Client: The target is a bacterial acyltransferase, possibly just one domain of it: MILSPIFIAPLGRSGNISIGKNTFINMSCRFACPNAKITIGDNVAIGPNVLFETVNHGLIHDDIKGRGTIYKPITVKDKVWIGAGAIILQDVTIGEGAVICAGAVVTKDVDAYCIYGGVPAKKIKTIERDADKKNI

The starting design is an 83-residue minibinder: SFSPFLPAQLIQAVDRAVKRLGAEDVAIEVEIDPKPDEERGLVHIRLRVQIGGRSRTERFAAKEEDAAALAQAAIERSLRELQ

Backbone model:
């Protein structure tokens, strides 16, 4: 049985992908990273069929210049869990310990220790931590 | 069967190789064969390295702990041939 490959393009002279320690990446993920970096921290879990896309285009077609191309980075902080089939768009920081539900489309920053889901992804729940209760 | 961390290690080897050689506009596919040679304890890796319309495919079998280093070397070899 042949598994679908992980695809990475394009890579360039400054390096486009950084992945931290103990980070797990499942099959069939795509890292579309022209001219902008994808940074993935430590202890991240990435499900199958996740797409990272650092490219966007203008909303208005200019008759001479077309739509143009916009490159912005993606950052995934430590301890994040990204569900199967999620799409992570440009100019997004996913905060530490966040959970992205399967099939979600992340278009904006994700708060730390929160669960986001849907299209576009919205906050569903804040994850309670023992440290948040210590000084009461 | 292979460690759940092997894909990330291979991706990092890919990025290191491209950065080290200063290549631009490189596309890489990484494939791990789930049916290793059980008698030899090896994983089989296929790498497709593409620059523009030109590509090379590298294949090797290795013990899991050696796979990232061998992948980096294979990609560097391919990049030297394609440039």
């Amino acid at each position: 049985m042949i598994l679908s490959p992980i695809f990475i393009a394009p890579l360039g002279r400054s390096g486009n992908i950084s992945i931290g320690k103990n980070t797990f990446i499942n099959m069939s993920c795509r890292f579309a990273c022209p001219n902008a970096k994808i940074t993935i921290g430590d202890n991240v879990a990435i499900g199958p069929n996740v797409l990272f896309e650092t490219v966007n285009h203008g909303l208005i077609h200019d008759d001479i210049k077309g739509r143009g191309t916009i490159y912005k980075p993606i950052t995934v902080k430590d301890k994040v869990w990204i569900g199967a089939g999620a799409i992570i768009l440009q100019d997004v920081t996913i905060g530490e310990g966040a959970v992205i539900c399967a099939g979600a489309v992340v278009t904006k920053d994700v708060d730390a220790y929160c669960i986001y889901g849907g299209v576009p992804a919205k906050k569903i729940k804040t994850i309670e931590r023992d440290a948040d209760k210590k000084n009461i | 069967s292979f460690s759940p961390f092997l894909p990330a290690q291979l991706i990092q080897a890919v990025d290191r190789a491209v950065k080290r050689l200063g290549a631009e506009d490189v596309a890489i596919e990484v494939e791990i064969d789930p049916k290793p040679d059980e008698e030899r304890g090896l994983v089989h890796i296929r790498l497709r390295v593409q620059i523009g319309g030109r590509s090379r495919t590298e294949r090797f079998a290795a013990k899991e702990e050696d796979a990232a280093a061998l992948a980096q070397a294979a990609i560097e070899r391919s990049l030297r041939e394609l440039q």

Where do they meet?

Consultant: The binder's first helix covers a hydrophobic target patch made of I6, I8, I17, I19, I25 and F31. Its first strand pairs with the target strand around I6 and I8, and the loop between helix and strand meets target L11 and R13. The structures and changes in binding I describe are all computed; none is measured.

Client: What happens with A8E+I28Y?

Consultant: A large predicted loss. In the starting design, our first template, helix residue A8 rests against target I19 and I25, and strand residue I28 shares a backbone hydrogen bond with target I8. The candidate has no reliable modelled pose. A buried charge or a bulky ring could be responsible, so neither mutation can be singled out.

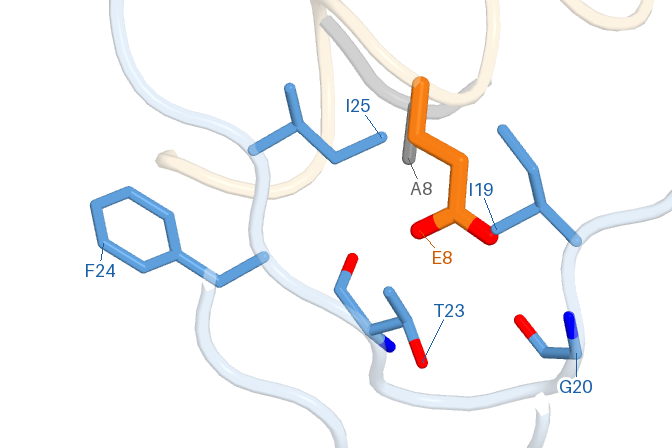
A8E laid onto the template's pose near target I19, T23, F24 and I25, with the old side chain gray, the new one orange and target residues blue. Each close-up shows one of several predicted models, with close polar atoms joined by dashes; only those that persist from model to model count as bonds in the text.

Client: And E24M+E29L?

Consultant: The pair is predicted to be neutral. In the binder's loop, M24 still touches target R13 but gives up the salt bridge. On the strand, L29 lies against target P5 and F7 as E29 does. Binder I32 gains contacts with target S4 and M27, which may offset the lost charge pair. The template stays.

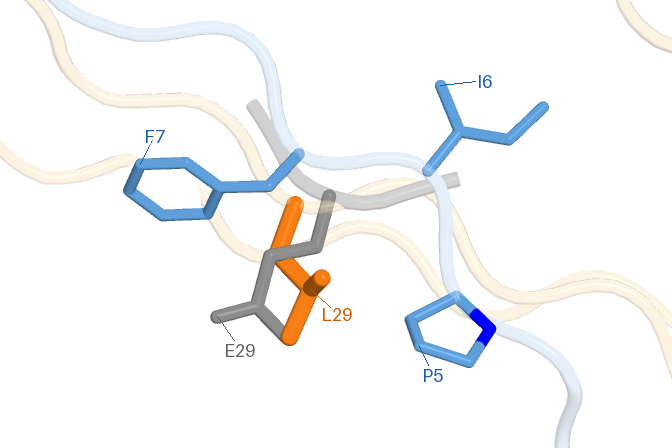
E29L beside target P5, I6 and F7.

Client: How about F2E+E29Y?

Consultant: It underperforms in silico. Binder position 2, near the N-terminus, makes no lasting target contact as either residue. Y29 keeps target F7 but loses P5, which might matter, though F2E could also contribute.

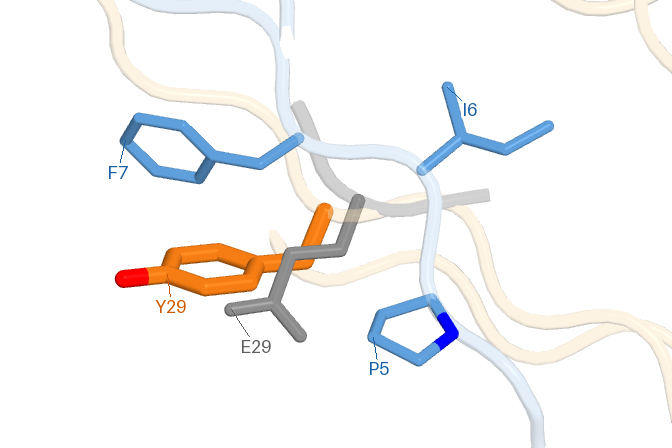
E29Y with target P5, I6 and F7.

Client: What does A8I do alone?

Consultant: It is predicted to bind far more weakly. Where the binder's alanine nestles against target I19 and I25, isoleucine leaves no trustworthy pose. Since it is hydrophobic too, I infer that space is the limit, which would also fit the glutamate candidate.

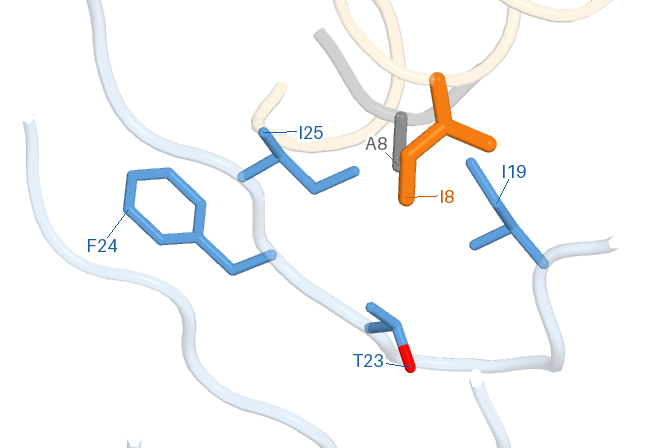
A8I near target I19, T23, F24 and I25.

Client: What about D15T?

Consultant: The modelled interaction gets stronger. D15, on the binder's helix, hydrogen-bonds to the backbone of target N16 and I17, whereas T15 only grazes target L11 and I17. Binder I32 also picks up target M27. Removing a charge from the edge of a greasy patch may be worth more than those hydrogen bonds. This becomes the template.

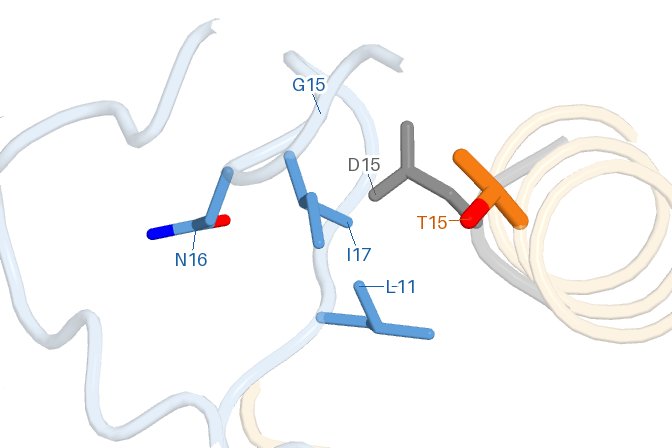
D15T among target L11, G15, N16 and I17.

Client: And adding E24D+V30I?

Consultant: That brings a predicted gain. The shorter D24 retains the salt bridge and the hydrogen bond to target R13's backbone, while I30 preserves the strand's backbone bond with target I6. Binder K19 gains a hydrogen bond to R13's backbone too. A closer-fitting loop or the extra hydrophobic bulk could explain it, and both mutations enter the template.

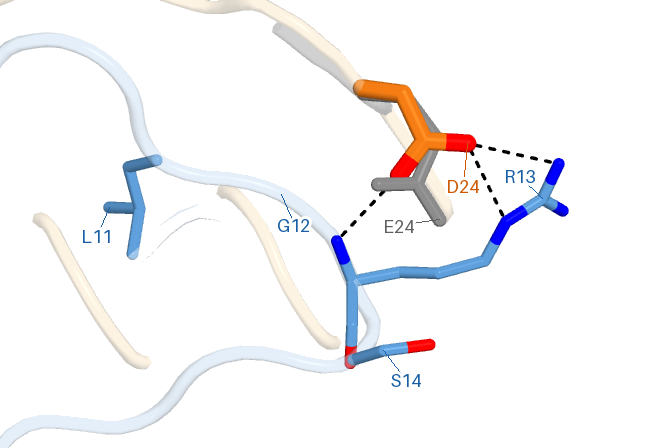
E24D by target L11, G12, R13 and S14, with the old binder laid onto the new pose.

Client: How does V18L fare?

Consultant: It is predicted to be strongly deleterious. V18, late in the binder's helix, fits against target L11 and G12; leucine keeps only L11. Binder I11 also loses target I25, and K19 loses its bond to R13. The longer side chain probably nudges the helix out of its seat.

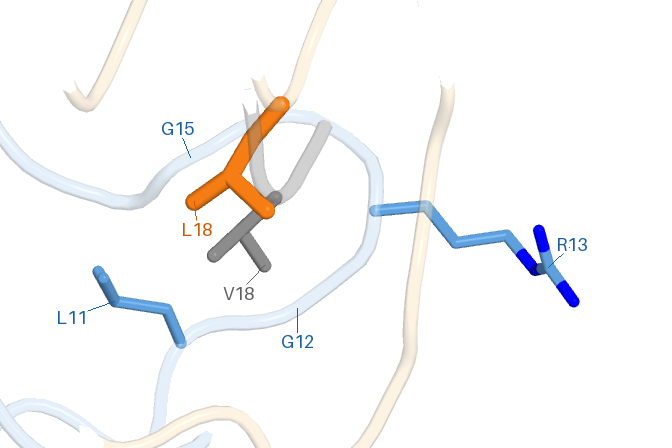
V18L with target L11, G12, R13 and G15.

Client: What about I11L+I30N?

Consultant: The modelled interaction gets much weaker. Binder I11 reaches from the helix into the middle of the hydrophobic patch, and leucine there misses target I6 and I25. N30 keeps the backbone bond to target I6 but puts a polar amide beside that patch. Either change could be costly.

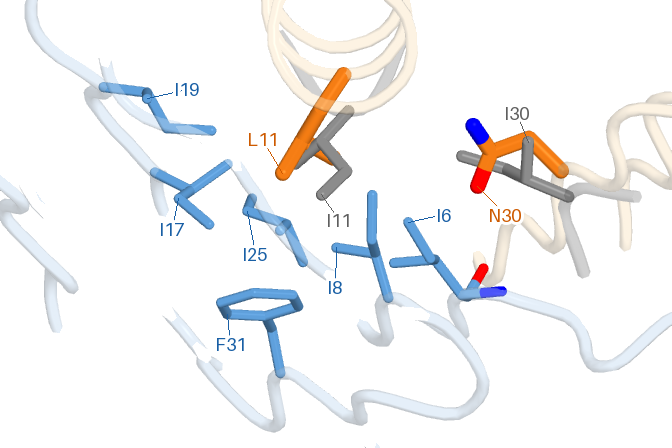
I11L+I30N against target I6, I8, I17, I19, I25 and F31.

Client: And I11Y by itself?

Consultant: It underperforms badly in silico. The binder's isoleucine sits among target I6, I8, I17, I19, I25 and F31, but with tyrosine no dependable pose emerges. Taken with the leucine candidate, this suggests a pocket particular about shape, with little room for a ring and its hydroxyl.

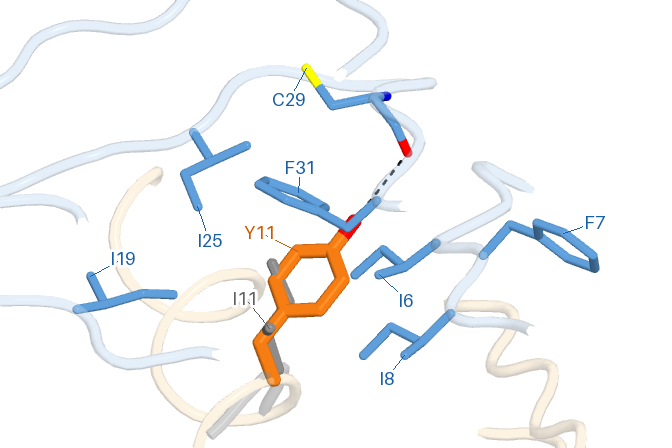
I11Y near target I6, F7, I8, I19, I25, C29 and F31.

Client: What comes of T15V?

Consultant: This candidate is predicted to bind more tightly. Replacing the hydroxyl with a methyl shifts this helix residue's contact from target N16 to L11, and binder D24 gains contacts with target G12 and S14. The progression from aspartate through threonine to valine suggests that the spot prefers a nonpolar side chain. V15 joins the template.

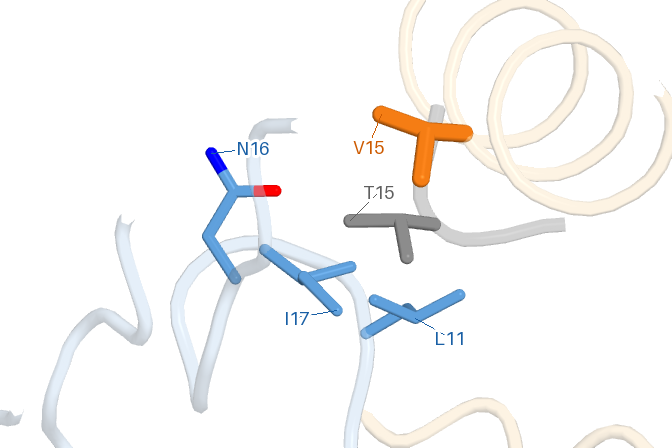
T15V beside target L11, N16 and I17.

Client: And I28V?

Consultant: Predicted binding is essentially unchanged. The binder's strand keeps its backbone hydrogen bond with target I8, which does not involve the side chain, so losing a methyl seems to matter little. The template keeps I28.

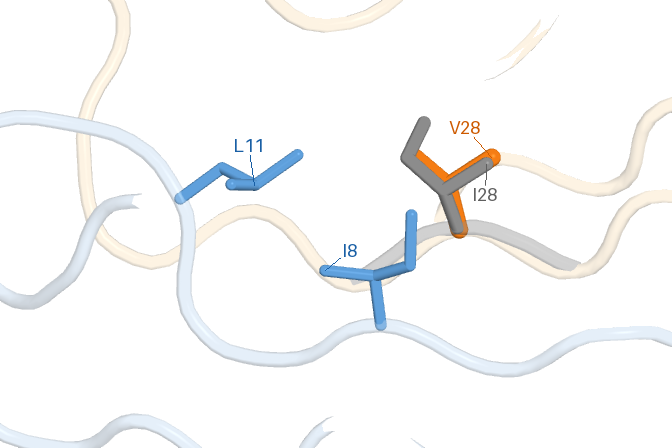
I28V next to target I8 and L11.

Client: What about I28E?

Consultant: That gives a predicted loss. The backbone bond to target I8 disappears, E28 only brushes target I8, A9 and P10, and the binder shifts, with its I11 losing I8 and its V15 losing L11. A carboxylate probably sits poorly in these hydrophobic surroundings and unsettles the strand pairing.

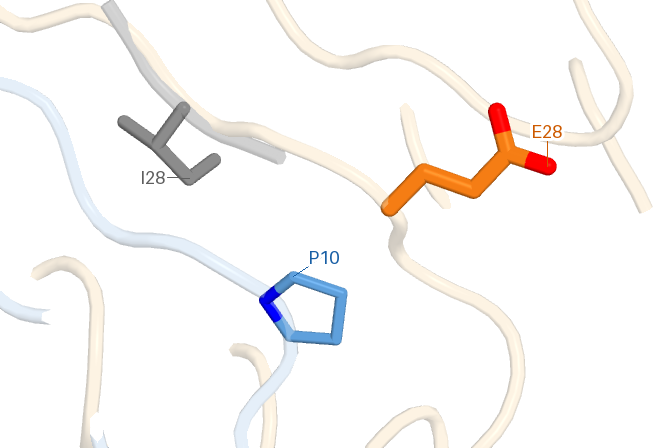
I28E near target P10, with the old binder laid onto the new pose.

Client: How does A23G do?

Consultant: It is predicted to bind more weakly. In the binder's loop, A23 lightly touches target L11, G12 and R13. Glycine makes a backbone hydrogen bond to R13, but neighboring D24 loses its salt bridge and its close fit against G12 and R13. Added flexibility may let the loop settle less favorably.

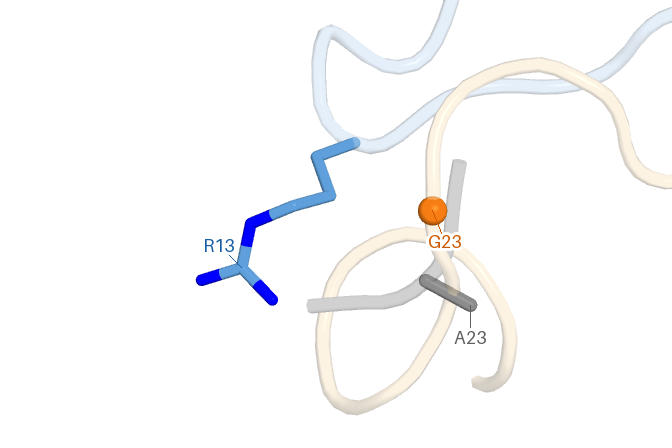
A23G beside target R13.

Client: And V14L+A27V?

Consultant: Together they are predicted to be deleterious. On the binder's helix, V14 skims target L11, while L14 has no lasting target contact. On the strand, V27 keeps alanine's contact with target F7 and adds A9. These small changes do not explain the result or show which mutation is responsible.

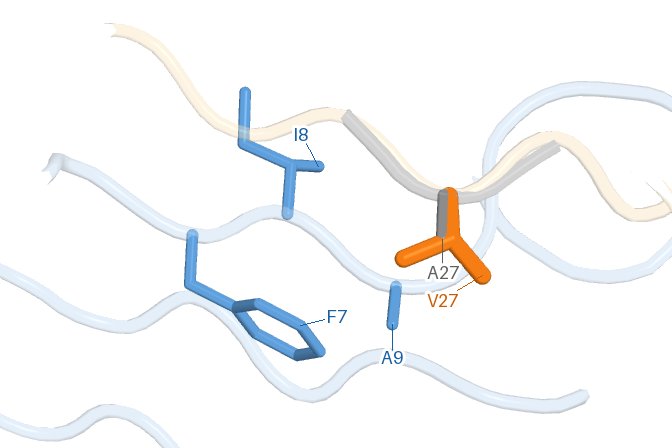
A27V with target F7, I8 and A9.

Client: What does A27E do?

Consultant: It performs on a par with the template in silico. E27 trades target F7 for A9, and binder G22 gains a hydrogen bond to target R13. This position may be exposed enough to accommodate a charge, but the mutation is not carried forward.

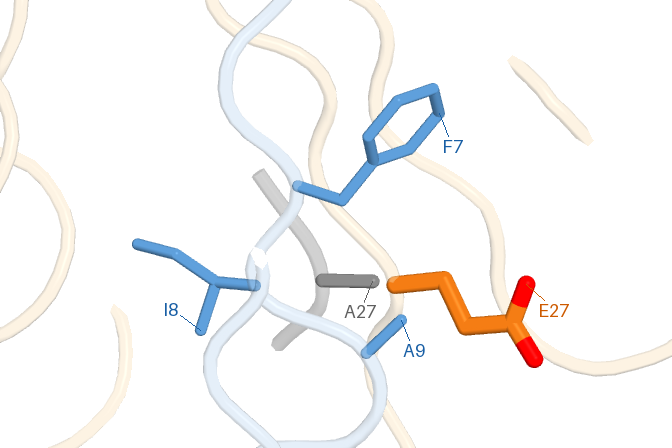
A27E alongside target F7, I8 and A9.

Client: And I28M?

Consultant: The modelled interaction holds steady. Methionine preserves the strand's backbone bond to target I8, as valine does, so nonpolar character seems more important here than exact shape. The template is unchanged.

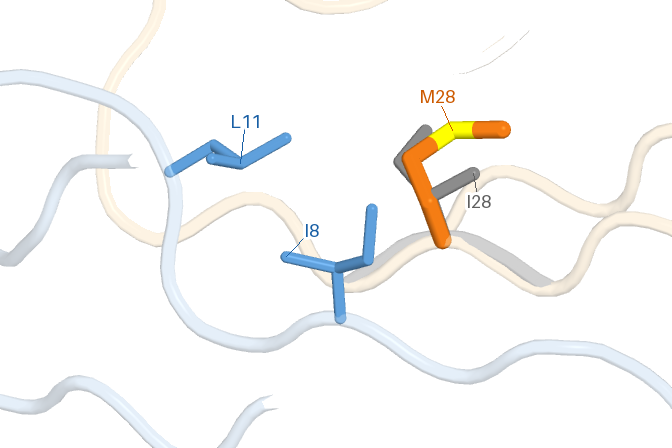
I28M next to target I8 and L11.

Client: Which design comes out best overall?

Consultant: The template carrying D15V+E24D+V30I, which shows a large predicted gain over the start and has a confidently modelled interface: SFSPFLPAQLIQAVVRAVKRLGADDVAIEIEIDPKPDEERGLVHIRLRVQIGGRSRTERFAAKEEDAAALAQAAIERSLRELQ

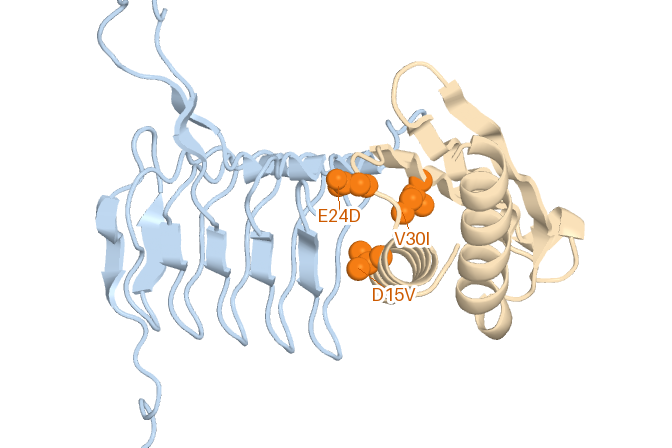
The whole final complex, with the target pale blue, the binder pale orange and the side chains that differ from the start as orange spheres.

Client: So what does this target want from a binder?

Consultant: The predictions favor a helix fitted closely to the hydrophobic patch. That means a small alanine at binder position 8 by target I25, isoleucine at 11 among target I6, I8, I19 and I25, and valines at 15 and 18 against target L11. Binder F5 against target N22 to F24, and Q12 bonding to the backbone of target I19 and G20, also contribute contacts, though neither is varied here.

Alongside the helix, they favor backbone pairing of binder 25 and 26 with target L11, 28 with I8, and 30 with I6. Position 28 accepts isoleucine, valine or methionine, while 27 tolerates a charge. In the loop, alanine at 23 appears to support the acid at 24 facing target R13. Aspartate at 24 and isoleucine at 30 are favored as a pair, with their separate contributions unknown.

The changes to avoid, by these predictions, are extra bulk at binder positions 8, 11 and 18, an acid at 15 or 28, and glycine at 23.